Student: The target is an HPt domain-containing protein from Planctomycetaceae, possibly just one domain of it: MISTQNLEPVRSEYADDEDFAELLEMFAEEIPDRRQRLEAAFADQNIEEVKTLAHQLKGAGGGYGYPDLTVVAARLESACKELDSAAMQTHYEALHAYLARITH

The starting binder is a nanobody: QVQLQESGGGLVQPGGSLRLSCAASGDISRFLEPGWYRQSPGKQRELVATIYPRGVTDHVYSVKGRFTISRENAKNAWYLQMNSLKPEDTGVYYCHADSGRSGDSWGQGTQVTVSS

Co-folded model of the target and the binder:
Amino acid sequence: MISTQNLEPVRSEYADDEDFAELLEMFAEEIPDRRQRLEAAFADQNIEEVKTLAHQLKGAGGGYGYPDLTVVAARLESACKELDSAAMQTHYEALHAYLARITH
Amino acid sequence: QVQLQESGGGLVQPGGSLRLSCAASGDISRFLEPGWYRQSPGKQRELVATIYPRGVTDHVYSVKGRFTISRENAKNAWYLQMNSLKPEDTGVYYCHADSGRSGDSWGQGTQVTVSS
């Protein structure tokens, strides 16, 4: 198989709205830190912290115009509420990878 | 650095209400994710509610339907209206925001005690 992972940046629905340009840049600049905190919480099996971080990213998706962020984060939050370890692993990986694509 | 100051805490009976205010020393229209956190005795500080751009607000499950976050950019302030208070809501409440170039800012906290 010769496929490669899709690393294409995700654009906000509001990327062309000058009123939000600075806030979108600030959000994107914080993503590496949020991603690292999510990674650390997951590695430590801190389910409550993973749930909290997912909850925050779910809300941020709506506010910053990343609807797919909301979908992926909501799935991880739900897996944490159900204590579904297999789903947590799957949705953690999806959210962790998605966050790397927010670079603007 | 932006300065944040909470007010409105106090002692209240179960089922009562309180309104917390966070006053900021700068223009809050550009703040990233103004919010409220709380710390109960012996526990870690936890998220309560957040304001996102475009009027989106969010609340954690334990307070959803009882607490409402809001802001007034003209007064450089945001608020937490707390209704139907329960003993488990007792704690120190902190306002928080990212003010951009200055980074994260935290208030000093205001005590909320819910006791019969």
């Amino acid at each position: 198989m010769i496929s490669t992972q899709n690393l294409e940046p995700v654009r906000s629905e509001y990327a062309d709205d000058e009123d939000f340009a600075e806030l979108l840049e600030m959000f994107a600049e914080e993503i590496p830190d949020r991603r690292q905190r999510l990674e650390a919480a997951f590695a430590d099996q801190n389910i409550e912290e993973v749930k909290t971080l997912a909850h925050q990213l779910k809300g941020a998706g709506g506010g910053y115009g990343y609807p797919d962020l909301t979908v992926v984060a909501a799935r991880l939050e739900s897996a944490c509420k159900e204590l579904d370890s297999a789903a947590m692993q799957t949705h953690y990986e999806a959210l962790h990878a998605y966050l790397a694509r927010i670079t603007h | 650095q932006v300065q944040l100051q909470e007010s409105g805490g106090g002692l209240v009976q179960p089922g009562g209400s309180l309104r917390l205010s966070c006053a900021a020393s700068g223009d809050i229209s550009r703040f990233l994710e103004p919010g409220w956190y709380r710390q109960s005795p012996g526990k870690q500080r936890e998220l309560v509610a957040t304001i996102y751009p475009r009027g989106v607000t969010d609340h954690v499950y334990s307070v959803k339907g009882r607490f409402t976050i809001s802001r007034e950019n003209a007064k450089n302030a945001w608020y937490l209206q707390m209704n139907s208070l329960k003993p488990e809501d007792t704690g120190v409440y902190y306002c928080h925001a990212d003010s951009g170039r200055s980074g994260d800012s935290w208030g000093q906290g205001t005590q909320v005690t819910v006791s019969s």

Where do they meet?

Tutor: On a mostly helical face of the target. It has a hydrophobic patch of Phe20, Leu23, Met26, Phe27 and Tyr64, beside the small residues Gly59, Ala60, Gly62 and Gly63. Polar residues such as Asp17, Glu22, Glu30, Arg34, His55 and Gln56 complete the site. The nanobody approaches mainly with CDR1, CDR2 and nearby framework. Numbering runs sequentially along each chain, without an antibody scheme. All structures and binding outcomes here are computed predictions, not laboratory measurements.

Student: Each variant is compared with the best design so far, the template. What happens when the binder's CDR2 takes tyrosine 52 to arginine and proline 53 to methionine?

Tutor: Tyr52 lies over the target's Gly59 and Ala60 and hydrogen-bonds to its Gln56 backbone, while Pro53 touches its Phe20, Gly63 and Tyr64. The pair is expected to reduce affinity greatly. No reliable complex emerges. Losing a flat ring and a rigid proline may spoil the fit, but their effects cannot be separated.

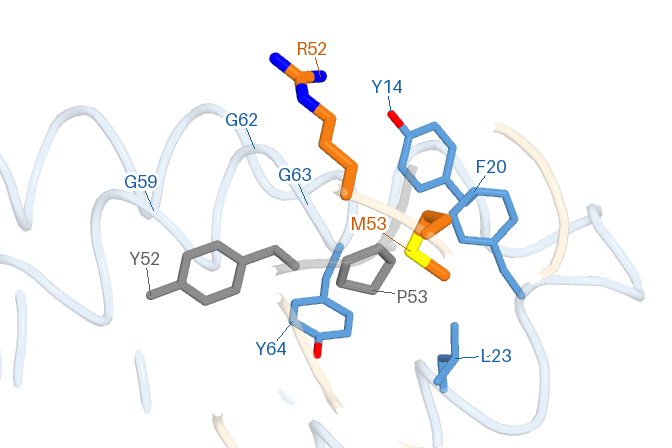
Tyrosine 52 to arginine and proline 53 to methionine near the target's Phe20, Gly59 and Tyr64, with old side chains gray, new ones orange and target residues blue. Each close-up shows one of several predicted models, with close polar atoms joined by dashes; the text follows the consensus of the predictions, so the two can differ.

Student: And arginine 54 to lysine, in the same loop?

Tutor: Arg54 rests against the target's Tyr14 and Phe20 and forms a salt bridge with its Asp17. Expected affinity is about unchanged. Lysine keeps these contacts, so either long, positive side chain seems to serve. The template stays.

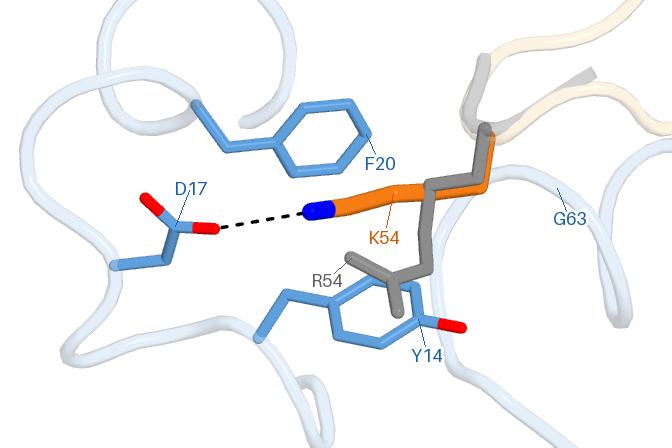
Arginine 54 to lysine beside the target's Tyr14, Asp17 and Phe20.

Student: What about tyrosine 52 to glutamate with aspartate 98 to arginine?

Tutor: The binder's Tyr52 covers the target's Gly59 and Ala60, and Asp98, in CDR3, sits near the like-charged target Glu30. A large drop in affinity is expected, and the binder's placement becomes uncertain. Burying a carboxylate on that uncharged surface could be costly, though Arg98 may contribute too.

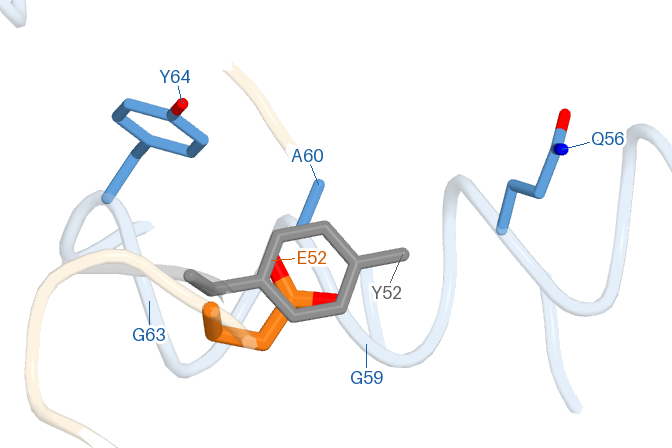
Tyrosine 52 to glutamate near the target's Gln56, Gly59 and Ala60.

Student: How does glutamate 33 to aspartate fare in CDR1?

Tutor: Glu33 pairs with the target's Arg34, and both touches and hydrogen-bonds to its Tyr64. This mutation is expected to leave affinity much as it is. Asp33 keeps only the salt bridge, while the binder's Leu32 and Tyr52 gain contacts with that tyrosine, perhaps compensating. It is not carried forward.

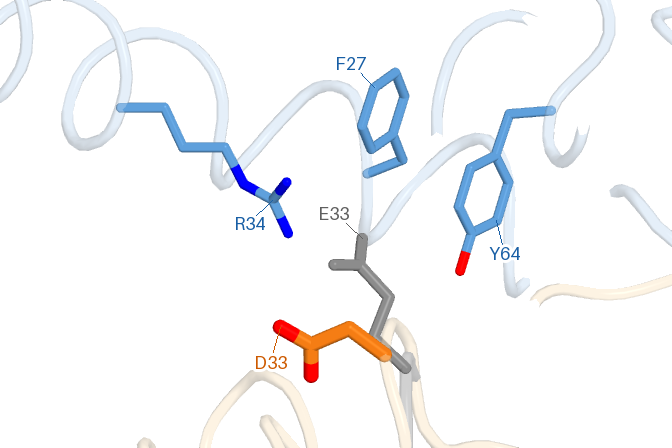
Glutamate 33 to aspartate beside the target's Arg34 and Tyr64.

Student: And aspartate 58 to asparagine, in CDR2?

Tutor: Asp58 leans on the target's His55 and hydrogen-bonds to it. The mutation is expected to enhance affinity, and this variant becomes the template. Asn58 keeps those contacts, adds a hydrogen bond to the His55 backbone and reaches the target's Gly59. An amide can donate hydrogen bonds where a carboxylate only accepts, which probably helps. The binder's Tyr52 also gains a bond to the target's Ala60 backbone.

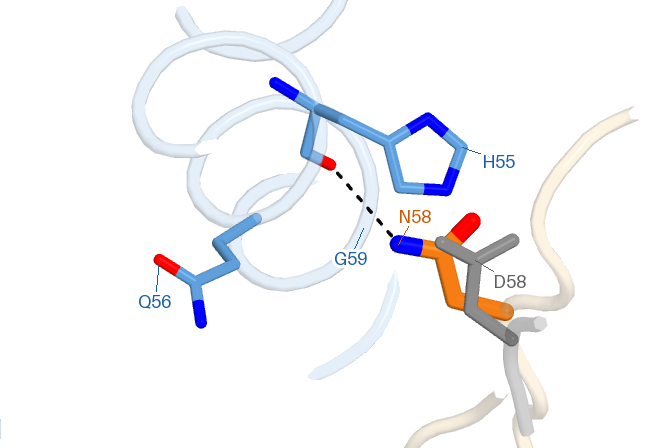
Aspartate 58 to asparagine beside the target's His55, Gln56 and Gly59.

Student: Suppose the binder takes tyrosine 52 to serine and proline 53 to serine.

Tutor: Tyr52 now spans the target's Gly59, Ala60, Gly63 and Tyr64, and Pro53 meets its Phe20 and Tyr64. Affinity is expected to fall sharply. The prediction finds no convincing binding mode, plausibly because small polar residues leave this surface uncovered. Neither mutation can be blamed alone.

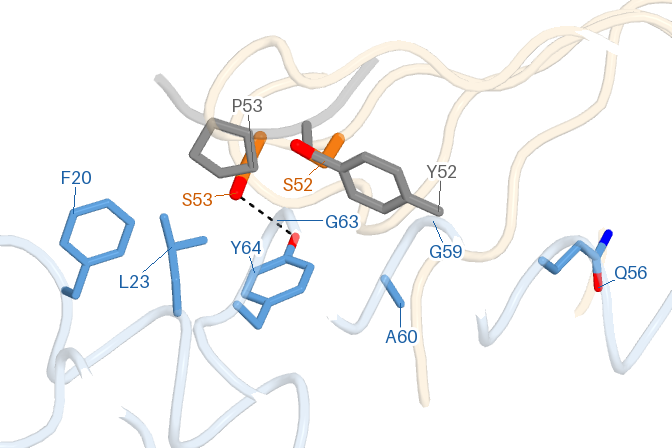
Tyrosine 52 to serine and proline 53 to serine near the target's Phe20, Ala60 and Tyr64.

Student: What does leucine 32 to isoleucine do in CDR1?

Tutor: Leu32 nestles among the target's Met26, Phe27, Glu30 and Tyr64, with its backbone hydrogen-bonded to that tyrosine. Little change in affinity is expected. Ile32 makes the same contacts, suggesting that either branching pattern fits. The template keeps leucine.

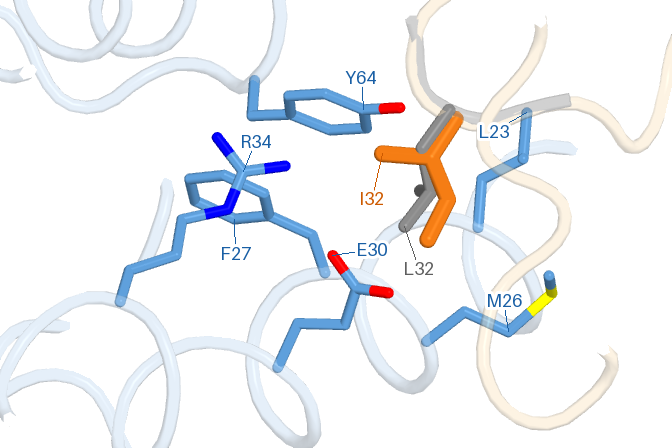
Leucine 32 to isoleucine among the target's Met26, Phe27, Glu30 and Tyr64.

Student: And serine 29 to glutamate, in that loop?

Tutor: Ser29 only grazes the target's Leu23. The variant is expected to reduce affinity substantially. Glu29 finds no lasting partner, and the binder's Tyr52 loses its contacts with the target's Ala60 backbone and Tyr64. Nothing local explains so large an effect; the loop may be changing shape.

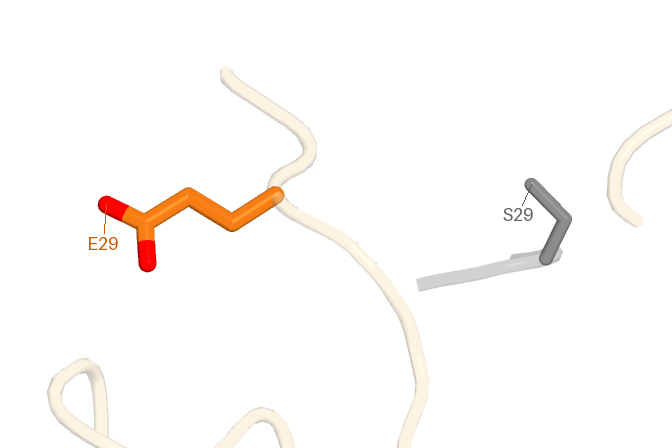
Serine 29 to glutamate, with the old binder laid onto the new pose and no target residue close enough to draw.

Student: What about leucine 32 to arginine?

Tutor: The binder's Leu32 sits in the hydrophobic patch, with the target's Glu30 alongside. Arginine is expected to reduce affinity. It forms a salt bridge with Glu30, but gives up the target's Phe27 and Tyr64 and approaches its positive Arg34, which loses a salt bridge to the binder's Asp98. The new charge pair apparently does not repay those losses.

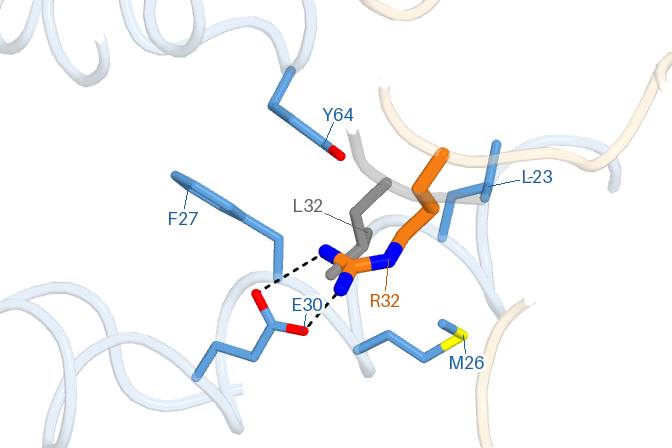
Leucine 32 to arginine near the target's Met26, Phe27, Glu30 and Tyr64.

Student: How about arginine 30 to histidine together with arginine 54 to glycine?

Tutor: The binder's Arg30 pairs with the target's Glu22, and Arg54 with its Asp17, while also touching its Tyr14 and Phe20. A much lower affinity is expected. His30 merely brushes the target and Gly54 makes no consistent contact. The lost salt bridges and packing are the likely cause, though each mutation's share is unknown.

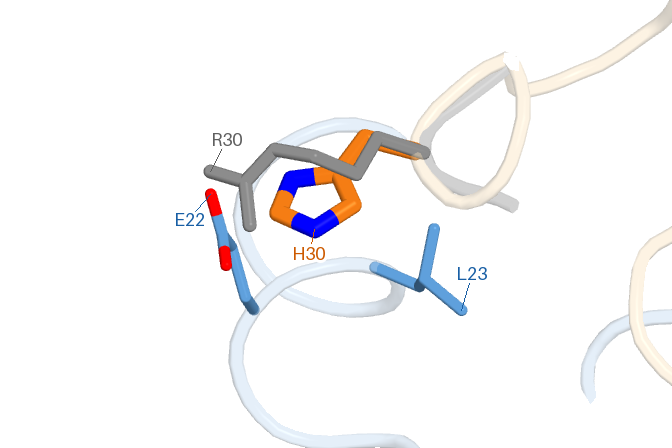
Arginine 30 to histidine near the target's Glu22 and Leu23.

Student: And leucine 32 to aspartate?

Tutor: The leucine lies against the target's Met26, Phe27, Glu30 and Tyr64. Replacing it this way is expected to reduce affinity severely. The modelled complex is unreliable, but a short, negative side chain presumably suits neither the hydrophobic patch nor the neighbouring glutamate.

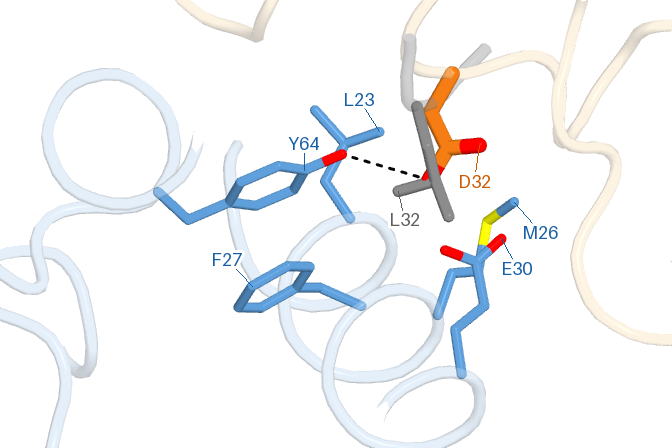
Leucine 32 to aspartate near the target's Met26, Phe27 and Glu30.

Student: What about leucine 32 to phenylalanine?

Tutor: Besides its side-chain packing, Leu32 has that backbone hydrogen bond to the target's Tyr64. Affinity is expected to decline. Phe32 touches the same residues but loses the bond, and the links from the binder's Tyr52 to the target's Ala60 backbone and from Asp98 to the target's Arg34 also go. The bulkier ring may nudge the binder out of position.

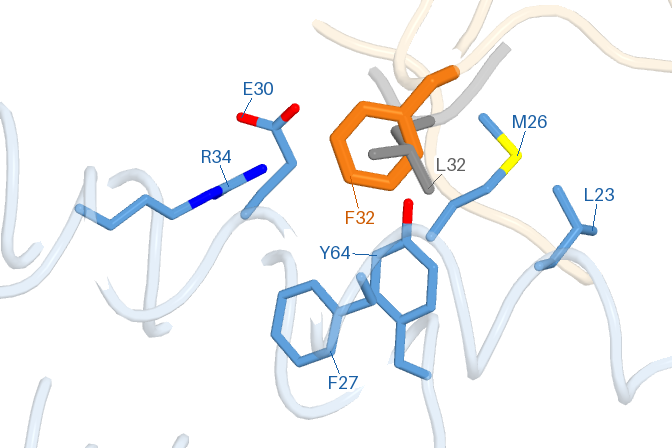
Leucine 32 to phenylalanine among the target's Met26, Phe27, Glu30 and Tyr64.

Student: And serine 29 to tyrosine?

Tutor: The binder's Ser29 has just its faint contact with the target's Leu23. This variant is expected to reduce affinity greatly. Tyr29 hardly reaches the target's Met26, while the binder's Tyr52 loses contacts with the target's Ala60 backbone, Gly63 and Tyr64. Both larger replacements disturb Tyr52, so serine may support the loop arrangement indirectly.

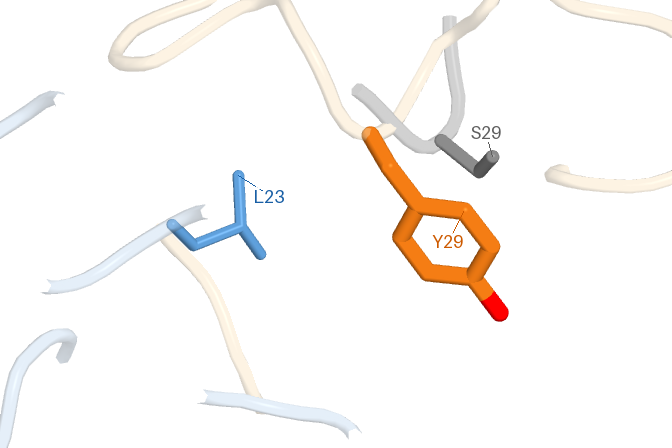
Serine 29 to tyrosine near the target's Leu23.

Student: What happens with tyrosine 52 to phenylalanine?

Tutor: The binder's Tyr52 covers the target's Gly59, Ala60, Gly63 and Tyr64, and hydrogen-bonds to the backbone of its Gln56 and Ala60. Removing the hydroxyl is expected to enhance affinity, so this becomes the template. Phe52 touches only Gly59 and Ala60. The binder's Leu47 gains contact with the target's Thr52, and its Thr50 replaces its Tyr37 in bonding to Gln56. Perhaps the plain ring is cheaper to bury and lets its neighbours settle better.

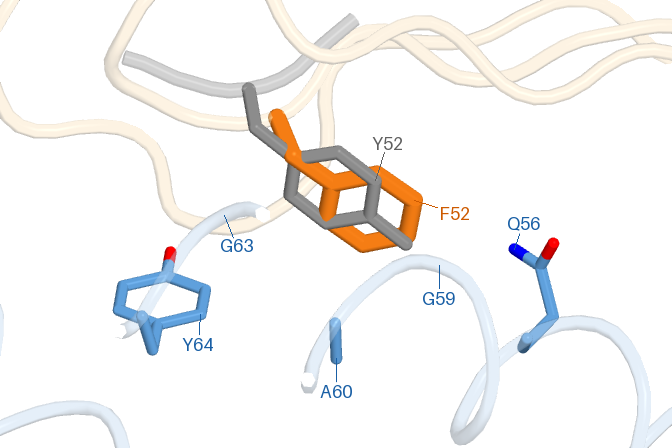
Tyrosine 52 to phenylalanine near the target's Gln56, Gly59 and Ala60.

Student: And proline 34 to glutamine with serine 102 to glycine?

Tutor: Neither binder residue, in CDR1 and CDR3 respectively, holds a stable contact with the target. Together the mutations are expected to enhance affinity, and both enter the template. Gln34 still has no steady partner, and Gly102 only skims the target's Glu30. The contacts do not explain the gain; altered loop flexibility might, but neither mutation can take the credit alone.

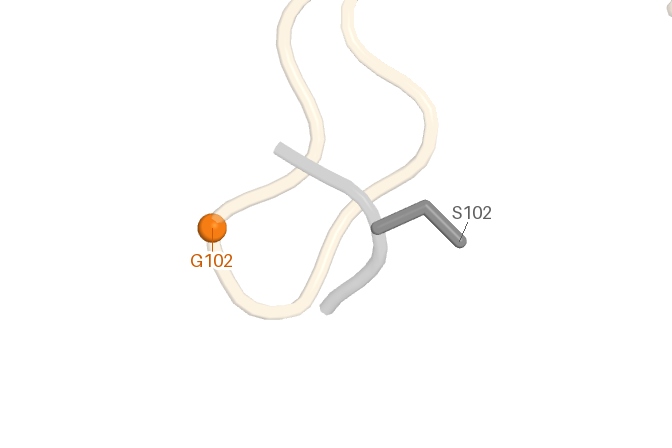
Serine 102 to glycine, with the old binder laid onto the new pose and no target residue close enough to draw.

Student: What about proline 53 to leucine?

Tutor: The binder's Pro53 sits against the target's Phe20 and Tyr64. A steep loss of affinity is expected, with no dependable docking. Leucine is also hydrophobic, so proline's compact shape or its restraint on the backbone probably matters.

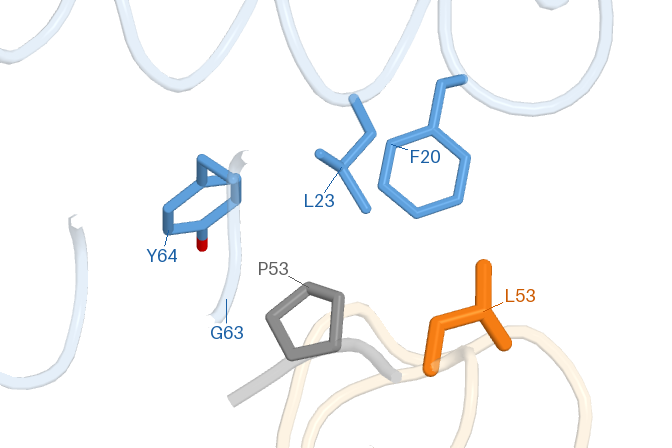
Proline 53 to leucine near the target's Phe20 and Tyr64.

Student: How do valine 56 to histidine and arginine 101 to isoleucine fare?

Tutor: Val56, in CDR2, covers the target's Gly62 and Gly63. Arg101, in CDR3, lies along its Met26 and pairs with its Glu29. The combination is expected to reduce affinity considerably. His56 still meets the glycines, but Ile101 loses the salt bridge and scarcely touches Met26. The binder's Leu47 and Thr50 also lose contacts. The missing charge may matter, though histidine could be responsible too.

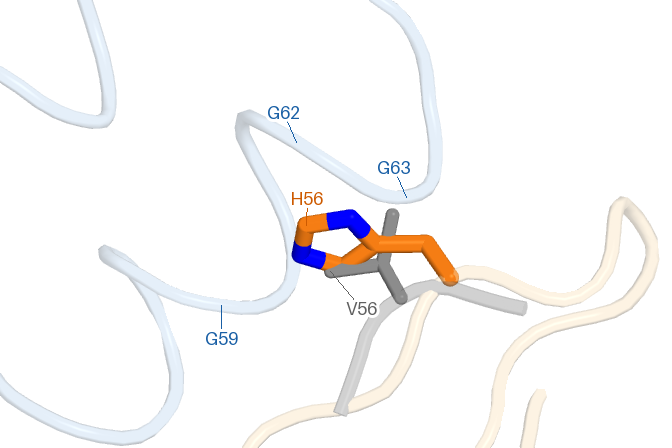
Valine 56 to histidine near the target's Gly59, Gly62 and Gly63.

Student: And leucine 32 to tyrosine with arginine 54 to phenylalanine?

Tutor: The binder's Leu32 now touches the target's Leu23 as well as the rest of its patch, and Arg54 meets the target's Tyr14 and Asp17. Expected affinity drops a long way, and no trustworthy arrangement appears. Crowding at 32 would fit the earlier phenylalanine result, but position 54 also loses its charge.

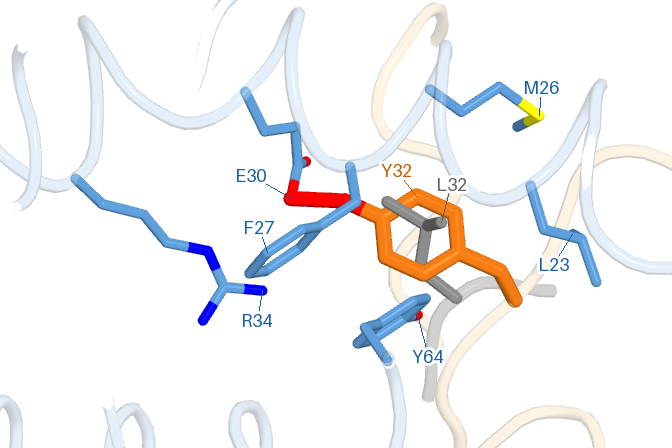
Leucine 32 to tyrosine near the target's Leu23, Met26, Phe27 and Tyr64.

Student: Which design is best overall?

Tutor: The template carrying Gln34, Phe52, Asn58 and Gly102. Its interface is confidently predicted, and its expected affinity is far above that of the starting design: QVQLQESGGGLVQPGGSLRLSCAASGDISRFLEQGWYRQSPGKQRELVATIFPRGVTNHVYSVKGRFTISRENAKNAWYLQMNSLKPEDTGVYYCHADSGRGGDSWGQGTQVTVSS

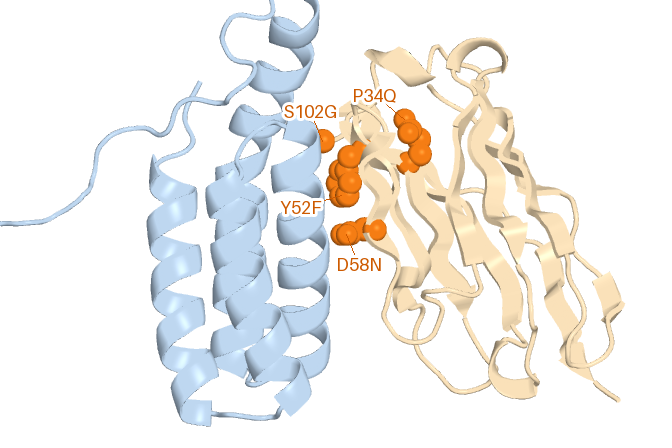
The whole final complex, with the target pale blue, the binder pale orange and side chains that differ from the start as orange spheres.

Student: So what does this target want from a binder?

Tutor: The predictions favor a closely fitted hydrophobic centre. That means leucine or isoleucine at binder position 32 against the target's Met26, Phe27 and Tyr64, phenylalanine at 52 over its Gly59 and Ala60, and proline at 53 against its Phe20 and Tyr64. Asparagine at 58 suits the target's His55 better than aspartate.

Around that centre, they favor keeping complementary charges: arginine or lysine at 54 for the target's Asp17, and glutamate or aspartate at 33 for its Arg34. The binder's Arg30 and Arg101 pair with the target's Glu22 and Glu29, though neither is changed in isolation. Gln34 and Gly102 are favored as a pair.

The predictions argue against charged or aromatic residues at 32, replacing Pro53, and enlarging Ser29 despite its slight contact. Charged or small polar residues at 52 also look best avoided, though they appear only alongside other mutations.